The target was the protein TonB from Acinetobacter.

Target sequence: MQKQTAETTQKSTQQNTSVPEEKFDVSNYKPANKAPPKYPEQALDRRLEGDCTIAYTVNAQGRVENPKAQGDCHPLFVRPALQAAKQFQYQPRKVNGQAVAVQNVKNTFQFRLAGAS

Starting antibody Fv, numbered sequentially along its heavy (H:) and light (L:) chains: VH: DVQLQESGPSLVKPSQTLSLTCSVTGDDIDYMPSSWIRKFPGNRLEYMGYVLNEEIKSYNPSLKSRISITRDTSKNQYYLDLNSVTTEDTATYYCANLFEGYWGQGTLVTVSA VL: DIVLTQSPATLSVTPGNSVSLSCRASQSVGFFFHWYQQKSHESPRLLIKYADTLDSGIPSRFRGRGRGTRFRLSINSVETEDFGMYFCQQMNSKYLTFGGGTKLEIK

Backbone model:
Amino acid sequence: MQKQTAETTQKSTQQNTSVPEEKFDVSNYKPANKAPPKYPEQALDRRLEGDCTIAYTVNAQGRVENPKAQGDCHPLFVRPALQAAKQFQYQPRKVNGQAVAVQNVKNTFQFRLAGAS
Amino acid sequence: DVQLQESGPSLVKPSQTLSLTCSVTGDDIDYMPSSWIRKFPGNRLEYMGYVLNEEIKSYNPSLKSRISITRDTSKNQYYLDLNSVTTEDTATYYCANLFEGYWGQGTLVTVSA
Amino acid sequence: DIVLTQSPATLSVTPGNSVSLSCRASQSVGFFFHWYQQKSHESPRLLIKYADTLDSGIPSRFRGRGRGTRFRLSINSVETEDFGMYFCQQMNSKYLTFGGGTKLEIK
């Protein structure tokens, strides 16, 4: 039995910070409760796998803004990856007690089939 | 329940820019490759281009110097600009999602002096 | 560019008979391939998506098969409403392309 899965790999970058002494570990800036994207039926039926990186801003409320599929993303995976990214919720980053936006957060969704060699 | 509708002029003079609008309902253009296609007299279809975003786009090389496809996501619309038209650009123009196979009804554009 | 070559250019058939249309790609397109029907004064209608999957609402007398470079569209027991143009399309490369079409006409 083929197990369908889609995984996420998150990358975060801090483009502009007003607090240079506090390091922000973008590799640990992850959504609180993320659901995997839906595996597209046409790709599943043909056993296609792939990656789709979505870049976005996480606003001061911890919500995803302006998600944009990157050039690695095959069109078949764009819709499910964007839909999943739009549902992400983050704990807002705080600098000196104030919630701030985080630019250029990236998440790579990995569409993989169980048992693939 | 996805509907695409072309709008714009039916007559354009040579050397002008042909500008068309595609209005989309039932789908969000953030998720779809926004394509333009034309059908010449004699039933030949020509892919013109698509844009999903700045990172994912394609223009037919034969049109690359004259074509621009842009979007307004707040209106869920996308646009075709084809510069410097000639009578050879007379065709029925369609907007479509060529990966899902949804097409608008088409609009005939005649380029004539 | 991937060139799609459709054959035959014109196919004459008596209603009730079955036909098969061919489309060949100059390079492999895998299953990234659609079949459309287009009648006079109408937009293209998706028949077969991704080489072999019947689109919703399309009669089961239509069947697509093939993968890679060779594709066929079969119509069992052609009906009068089936006459018109048939186009193939690939979307495996950066620049999408269409075949030149096959005209299905009454014999």

All structures and outcomes were computed rather than measured, so each shift in binding reflects how a structure prediction model rated that variant's interface.

## Trial 1

The changes H:I56→M and L:G30→S produced a predicted gain in affinity over the starting design. In CDR-H2, the isoleucine had rested against target A69 and Q70, whereas methionine met A69 and V78. Its longer, flexible side chain may have reached the nonpolar valine more easily. Neither residue at L:30 made lasting contact with TonB, although a contribution from serine could not be excluded. This variant became the template.

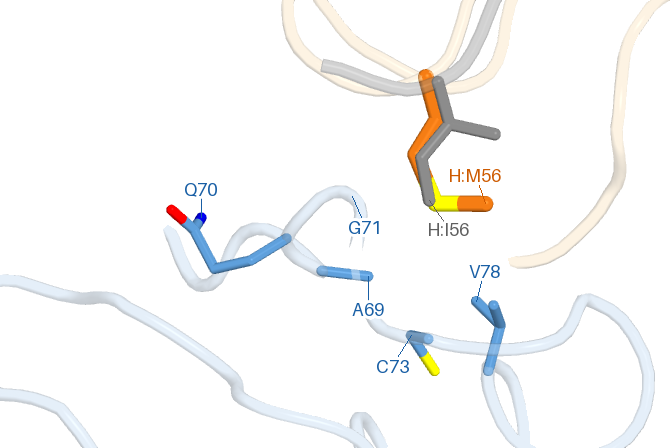
H:I56→M beside target A69, Q70, G71, C73 and V78, with the old side chain in gray, the new one in orange and target residues in blue. In every panel, a dashed line is a polar contact in that particular model; the text follows the consensus of the predictions, so the two can differ.

## Trial 2

Combining H:D27→E with H:Y31→W caused a large predicted loss, and the template was kept. In CDR-H1, H:D27 had formed a salt bridge with target R79, while H:Y31 lay along the same helix against R79, L82, Q83 and K86. The larger replacements may have fitted poorly, but the variant could not be placed reliably on TonB, leaving the cause uncertain.

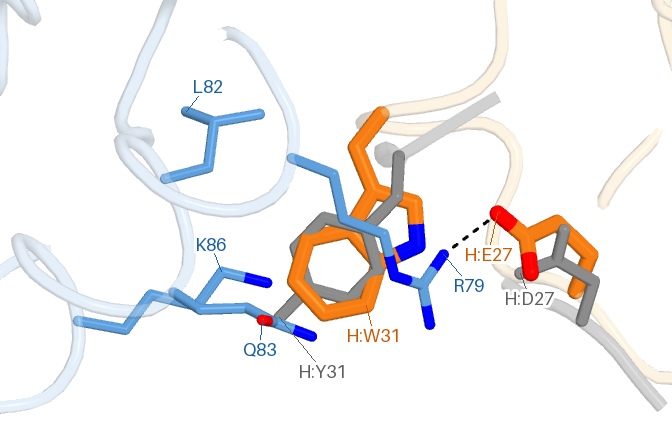
H:D27→E and H:Y31→W with target R79, L82, Q83 and K86.

## Trial 3

With H:N53→S and L:D52→Q, predicted affinity was essentially unchanged, and neither was adopted. Serine preserved the hydrogen bond from CDR-H2 to the backbone of target A69, and neighboring H:L52 gained contact with target P75. In CDR-L2, neutral glutamine gave up the salt bridge to target R46 and only grazed that residue, suggesting that the charge pair was dispensable.

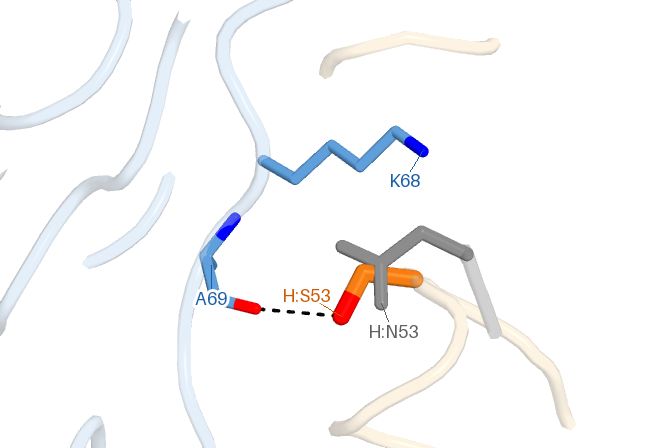
H:N53→S near target K68 and A69.

## Trial 4

Predicted affinity decreased sharply with H:M56→Y and H:F99→V, so both were discarded. Tyrosine hydrogen-bonded to target Q70 and lay against Q70 and G71, abandoning methionine's contacts with A69 and V78. In CDR-H3, valine still touched target P75 and added L76. Either the departure from V78 or the removal of the aromatic ring beside P75 could have reduced hydrophobic burial.

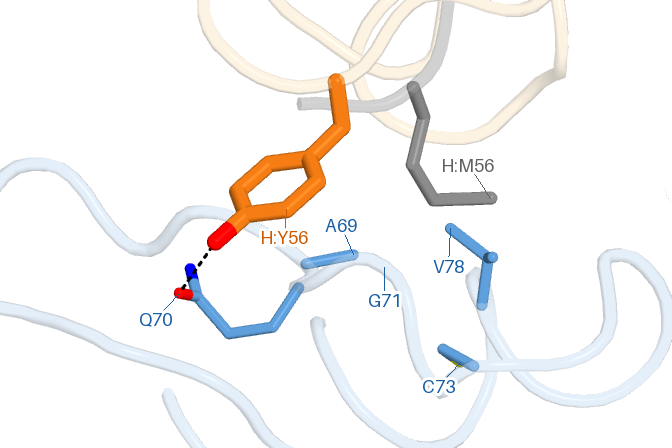
H:M56→Y among target A69, Q70, G71, C73 and V78.

## Trial 5

The pair H:Y31→R and H:N53→Y gave a large predicted loss and was dropped. The original residues had covered the target helix from R79 to K86 and bonded to the A69 backbone, respectively. No dependable binding arrangement emerged for the variant. Arginine may have been repelled by target R79 and K86, or tyrosine may have crowded the A69 loop.

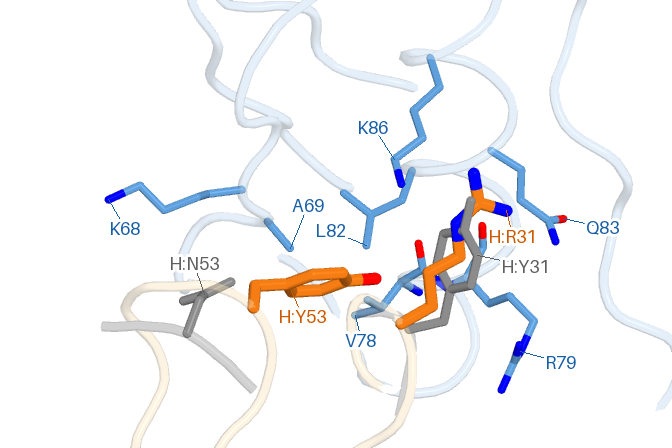
H:Y31→R and H:N53→Y, overlaid on the template's pose, with target residues including A69, R79 and K86.

## Trial 6

At the same positions, H:Y31→W and H:N53→L lowered predicted affinity greatly, leaving the template in place. The modelled complex was too uncertain to reveal new contacts. Leucine's side chain could not have reproduced asparagine's hydrogen bond to target A69, and tryptophan may have been too bulky for tyrosine's place on the helix. As in trial 2, tryptophan's own effect was not isolated.

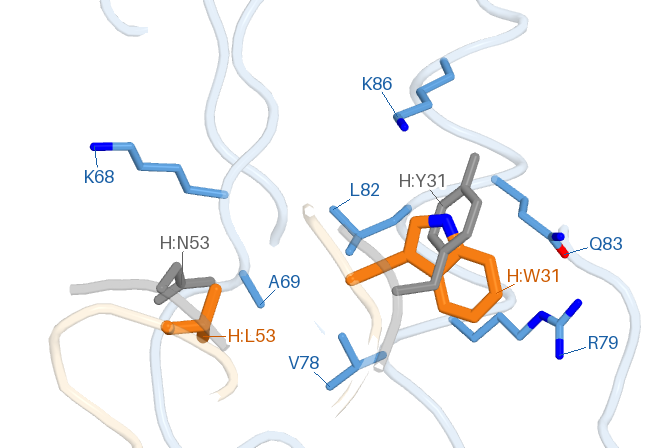
H:Y31→W and H:N53→L with target residues including A69, R79, L82 and K86.

## Trial 7

Introducing H:E55→R and H:M56→Y led to a steep predicted loss, and neither was retained. H:E55 had only brushed target A69 and Q70, while H:M56 had sat against A69 and V78. The variant's position on TonB was unresolved. Tyrosine at H:56 had also accompanied the loss in trial 4, although charge reversal at H:55 could have contributed here.

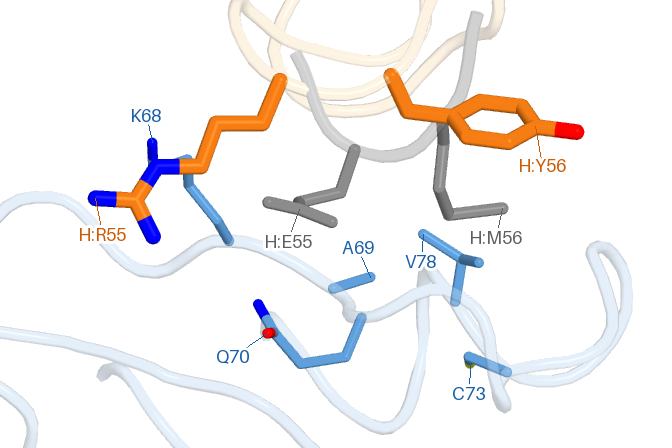
H:E55→R and H:M56→Y, overlaid on the template's pose, with target K68, A69, Q70, C73 and V78.

## Trial 8

When H:N53→S was paired with L:Y50→V, predicted affinity fell markedly, and the template stood. Serine again bonded to the target A69 backbone. In CDR-L2, valine kept tyrosine's contact with target Q42 but lost L76 and the backbone hydrogen bond with R46. The bond from L:T53 to R46 also disappeared. Because serine had been tolerated in trial 3, removal of the tyrosine was the likelier cause.

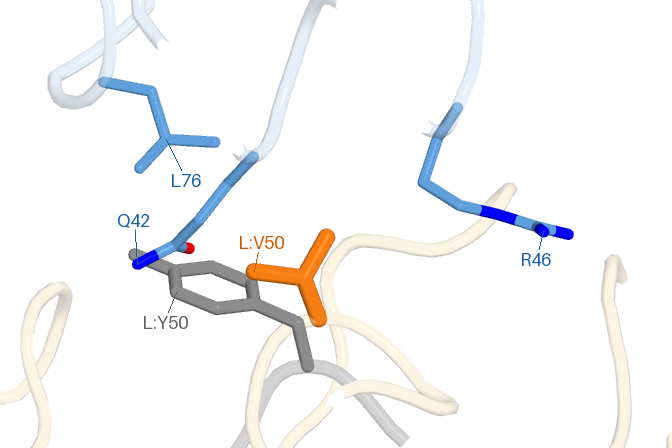
L:Y50→V beside target Q42, R46 and L76.

## Trial 9

The changes H:E55→R and H:M56→R brought a large decrease in predicted affinity and were set aside. No trustworthy model showed what replaced methionine's contacts with target A69 and V78. Adjacent arginines would have brought positive charge toward a partly nonpolar patch near target K68, a plausible mismatch.

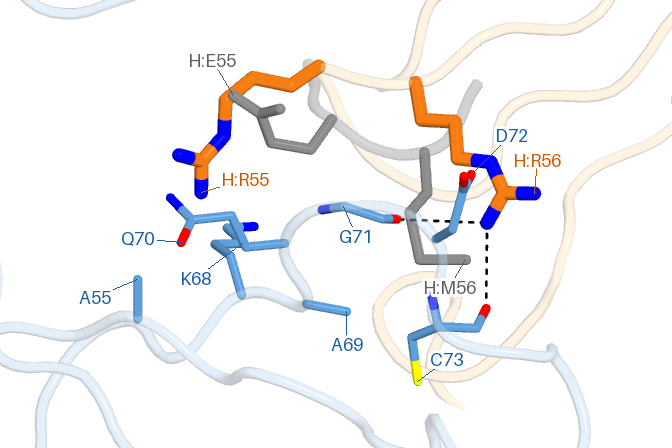
H:E55→R and H:M56→R with target A55 and the stretch from K68 to C73.

## Trial 10

Predicted affinity held about level with H:Y31→F and H:E55→Q, so the template was unaltered. Phenylalanine retained tyrosine's contacts with target R79, L82, Q83 and K86, suggesting that the ring mattered more than the hydroxyl. Glutamine turned a marginal contact with target Q70 into packing and a hydrogen bond. Such surface bonds often add little because they replace bonds to water.

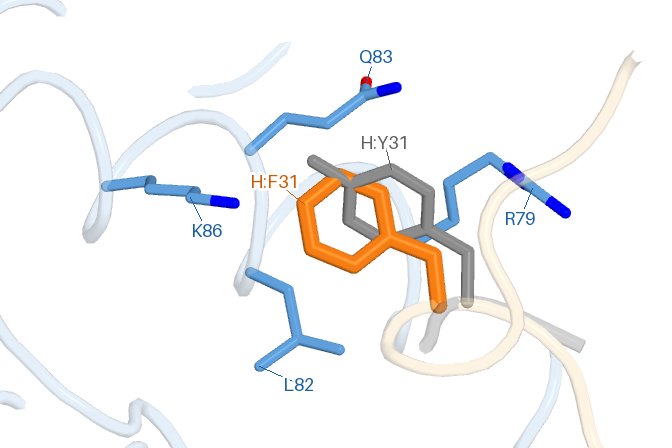
H:Y31→F against target R79, L82, Q83 and K86.

## Trial 11

Together, H:D30→N and L:D52→S made no appreciable difference to predicted affinity and were not carried forward. Position H:30 remained at the fringe of target L82. Serine at L:52 exchanged the salt bridge with target R46 for a hydrogen bond, again implying that a neutral polar residue could serve there.

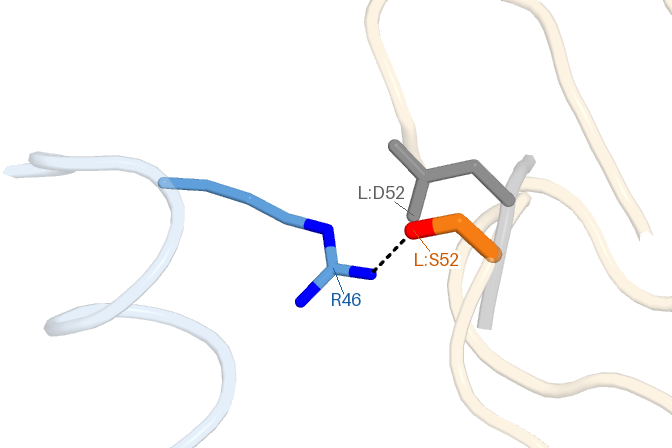
L:D52→S next to target R46.

## Trial 12

The CDR-H1 changes H:D30→T and H:P33→F yielded a large predicted gain. Threonine, like aspartate, scarcely reached target L82. Proline had made no consistent contact, but phenylalanine settled against target P75 and V78. Covering these nonpolar helix residues with an aromatic ring was the most plausible explanation, although the changes were not tested separately. Both entered the template.

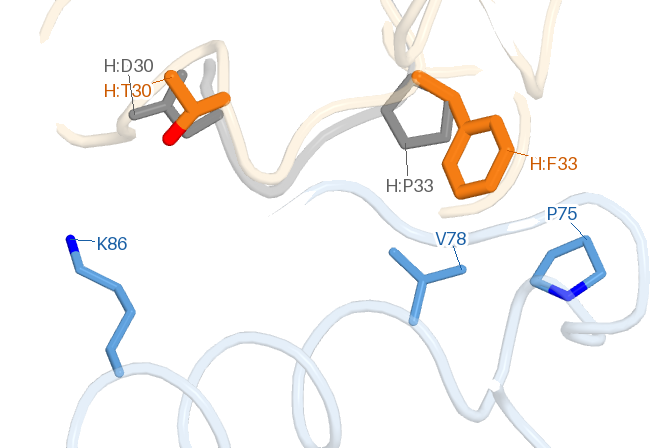
H:P33→F and H:D30→T with target P75, V78 and K86.

## Trial 13

Against the new template, L:F33→L and L:N92→K were roughly neutral for predicted affinity and were not kept. These positions, in CDR-L1 and CDR-L3 respectively, made no persistent contact with TonB before or after the changes.

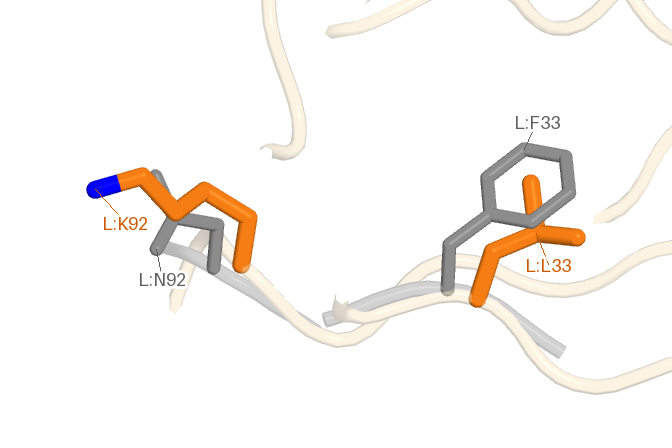
L:F33→L and L:N92→K, with no target residue close enough to be drawn.

## Trial 14

Making H:N53→S alongside L:Y50→P resulted in a large predicted loss, and the pair was discarded. Serine held the bond to target A69 but lost contact with K68. Proline touched only target Q42, giving up L76 and the backbone hydrogen bond with R46.

The disturbance spread: L:D52 and L:T53 released target R46, and L:F32 left target H74. New contacts from L:S30 to R46, L:F31 to H74 and L:M91 to P75 did not compensate. Besides removing the aromatic ring, proline may have distorted CDR-L2.

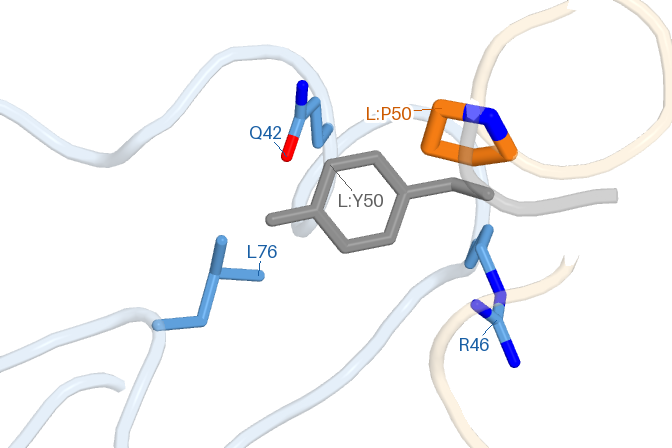
L:Y50→P beside target Q42, R46 and L76.

## Trial 15

With H:F33→W and L:Y50→Q, predicted affinity dropped far below that of the template, which was retained. Tryptophan still covered target P75 and V78. Glutamine preserved the contact with target Q42 and the backbone hydrogen bond with R46, but lost L76, and L:T53 again released R46. Every replacement of L:Y50 shared these losses, pointing to a need for its ring, though a penalty from tryptophan remained possible.

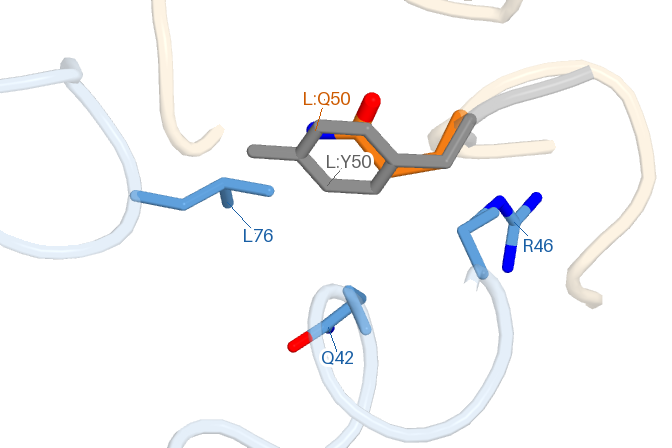
L:Y50→Q beside target Q42, R46 and L76.

## Trial 16

The CDR-L3 changes L:M91→N and L:Y95→V left predicted affinity much as it was and were not adopted. Neither the old nor the new side chains engaged TonB steadily, which probably explained the tolerance.

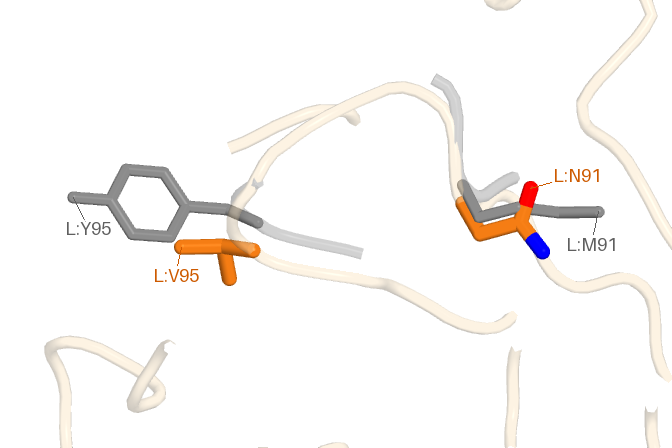
L:M91→N and L:Y95→V, with no target residue near enough to show.

## Trial 17

Pairing L:N92→K with L:Y95→V produced neither a clear predicted gain nor a loss, and the template remained. Both positions again lacked stable contact with the target, consistent with trials 13 and 16.

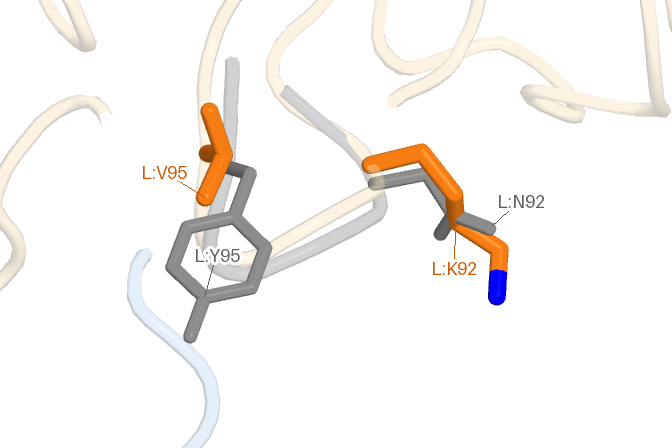
L:N92→K and L:Y95→V, with no target residue within drawing range.

## The final design

The best design was the template from trial 12, carrying H:D30→T, H:P33→F, H:I56→M and L:G30→S. It showed a large predicted gain over the start, and its interface was modelled with confidence.

Final sequence: VH: DVQLQESGPSLVKPSQTLSLTCSVTGDDITYMFSSWIRKFPGNRLEYMGYVLNEEMKSYNPSLKSRISITRDTSKNQYYLDLNSVTTEDTATYYCANLFEGYWGQGTLVTVSA VL: DIVLTQSPATLSVTPGNSVSLSCRASQSVSFFFHWYQQKSHESPRLLIKYADTLDSGIPSRFRGRGRGTRFRLSINSVETEDFGMYFCQQMNSKYLTFGGGTKLEIK

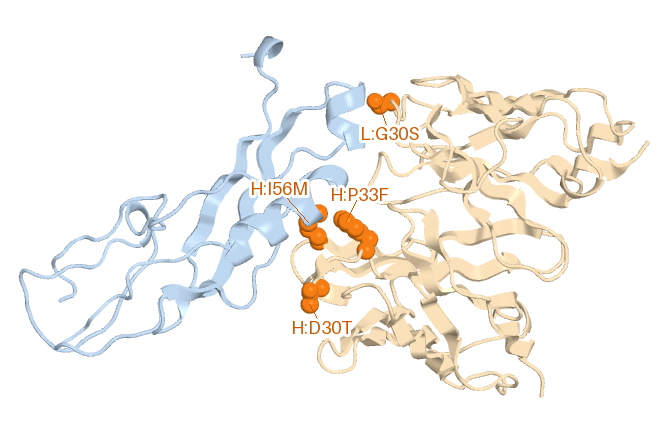
The final complex, with TonB in pale blue, the antibody in pale orange and side chains that differ from the start as orange spheres.

The predictions favored nonpolar coverage of target P75, L76 and V78. Phenylalanine at H:33 and flexible methionine at H:56 accompanied the gains, joining H:L52 and H:F99 around P75 and V78. Tyrosine was favored at L:50, where it spanned target Q42, R46 and L76, while L:F31 and L:F32 covered the region around target L48. At H:31, either tyrosine or phenylalanine suited the target helix from R79 to K86.

Polar contacts surrounded this core. Acidic H:D27 and H:E100 paired with target R79, a small hydrogen-bonding residue at H:53 met the A69 backbone, and L:D52 and L:T53 engaged R46. Neutral polar residues were tolerated at L:52, H:30 and H:55, and the CDR-L3 changes made little difference.

The predictions argued against replacing L:Y50 with a nonaromatic residue, or placing tyrosine or arginine at H:56 and tryptophan or arginine at H:31. Variants with glutamate at H:27, leucine or tyrosine at H:53, arginine at H:55 or valine at H:99 also fared poorly, but because all changes came in pairs, individual blame remained an inference.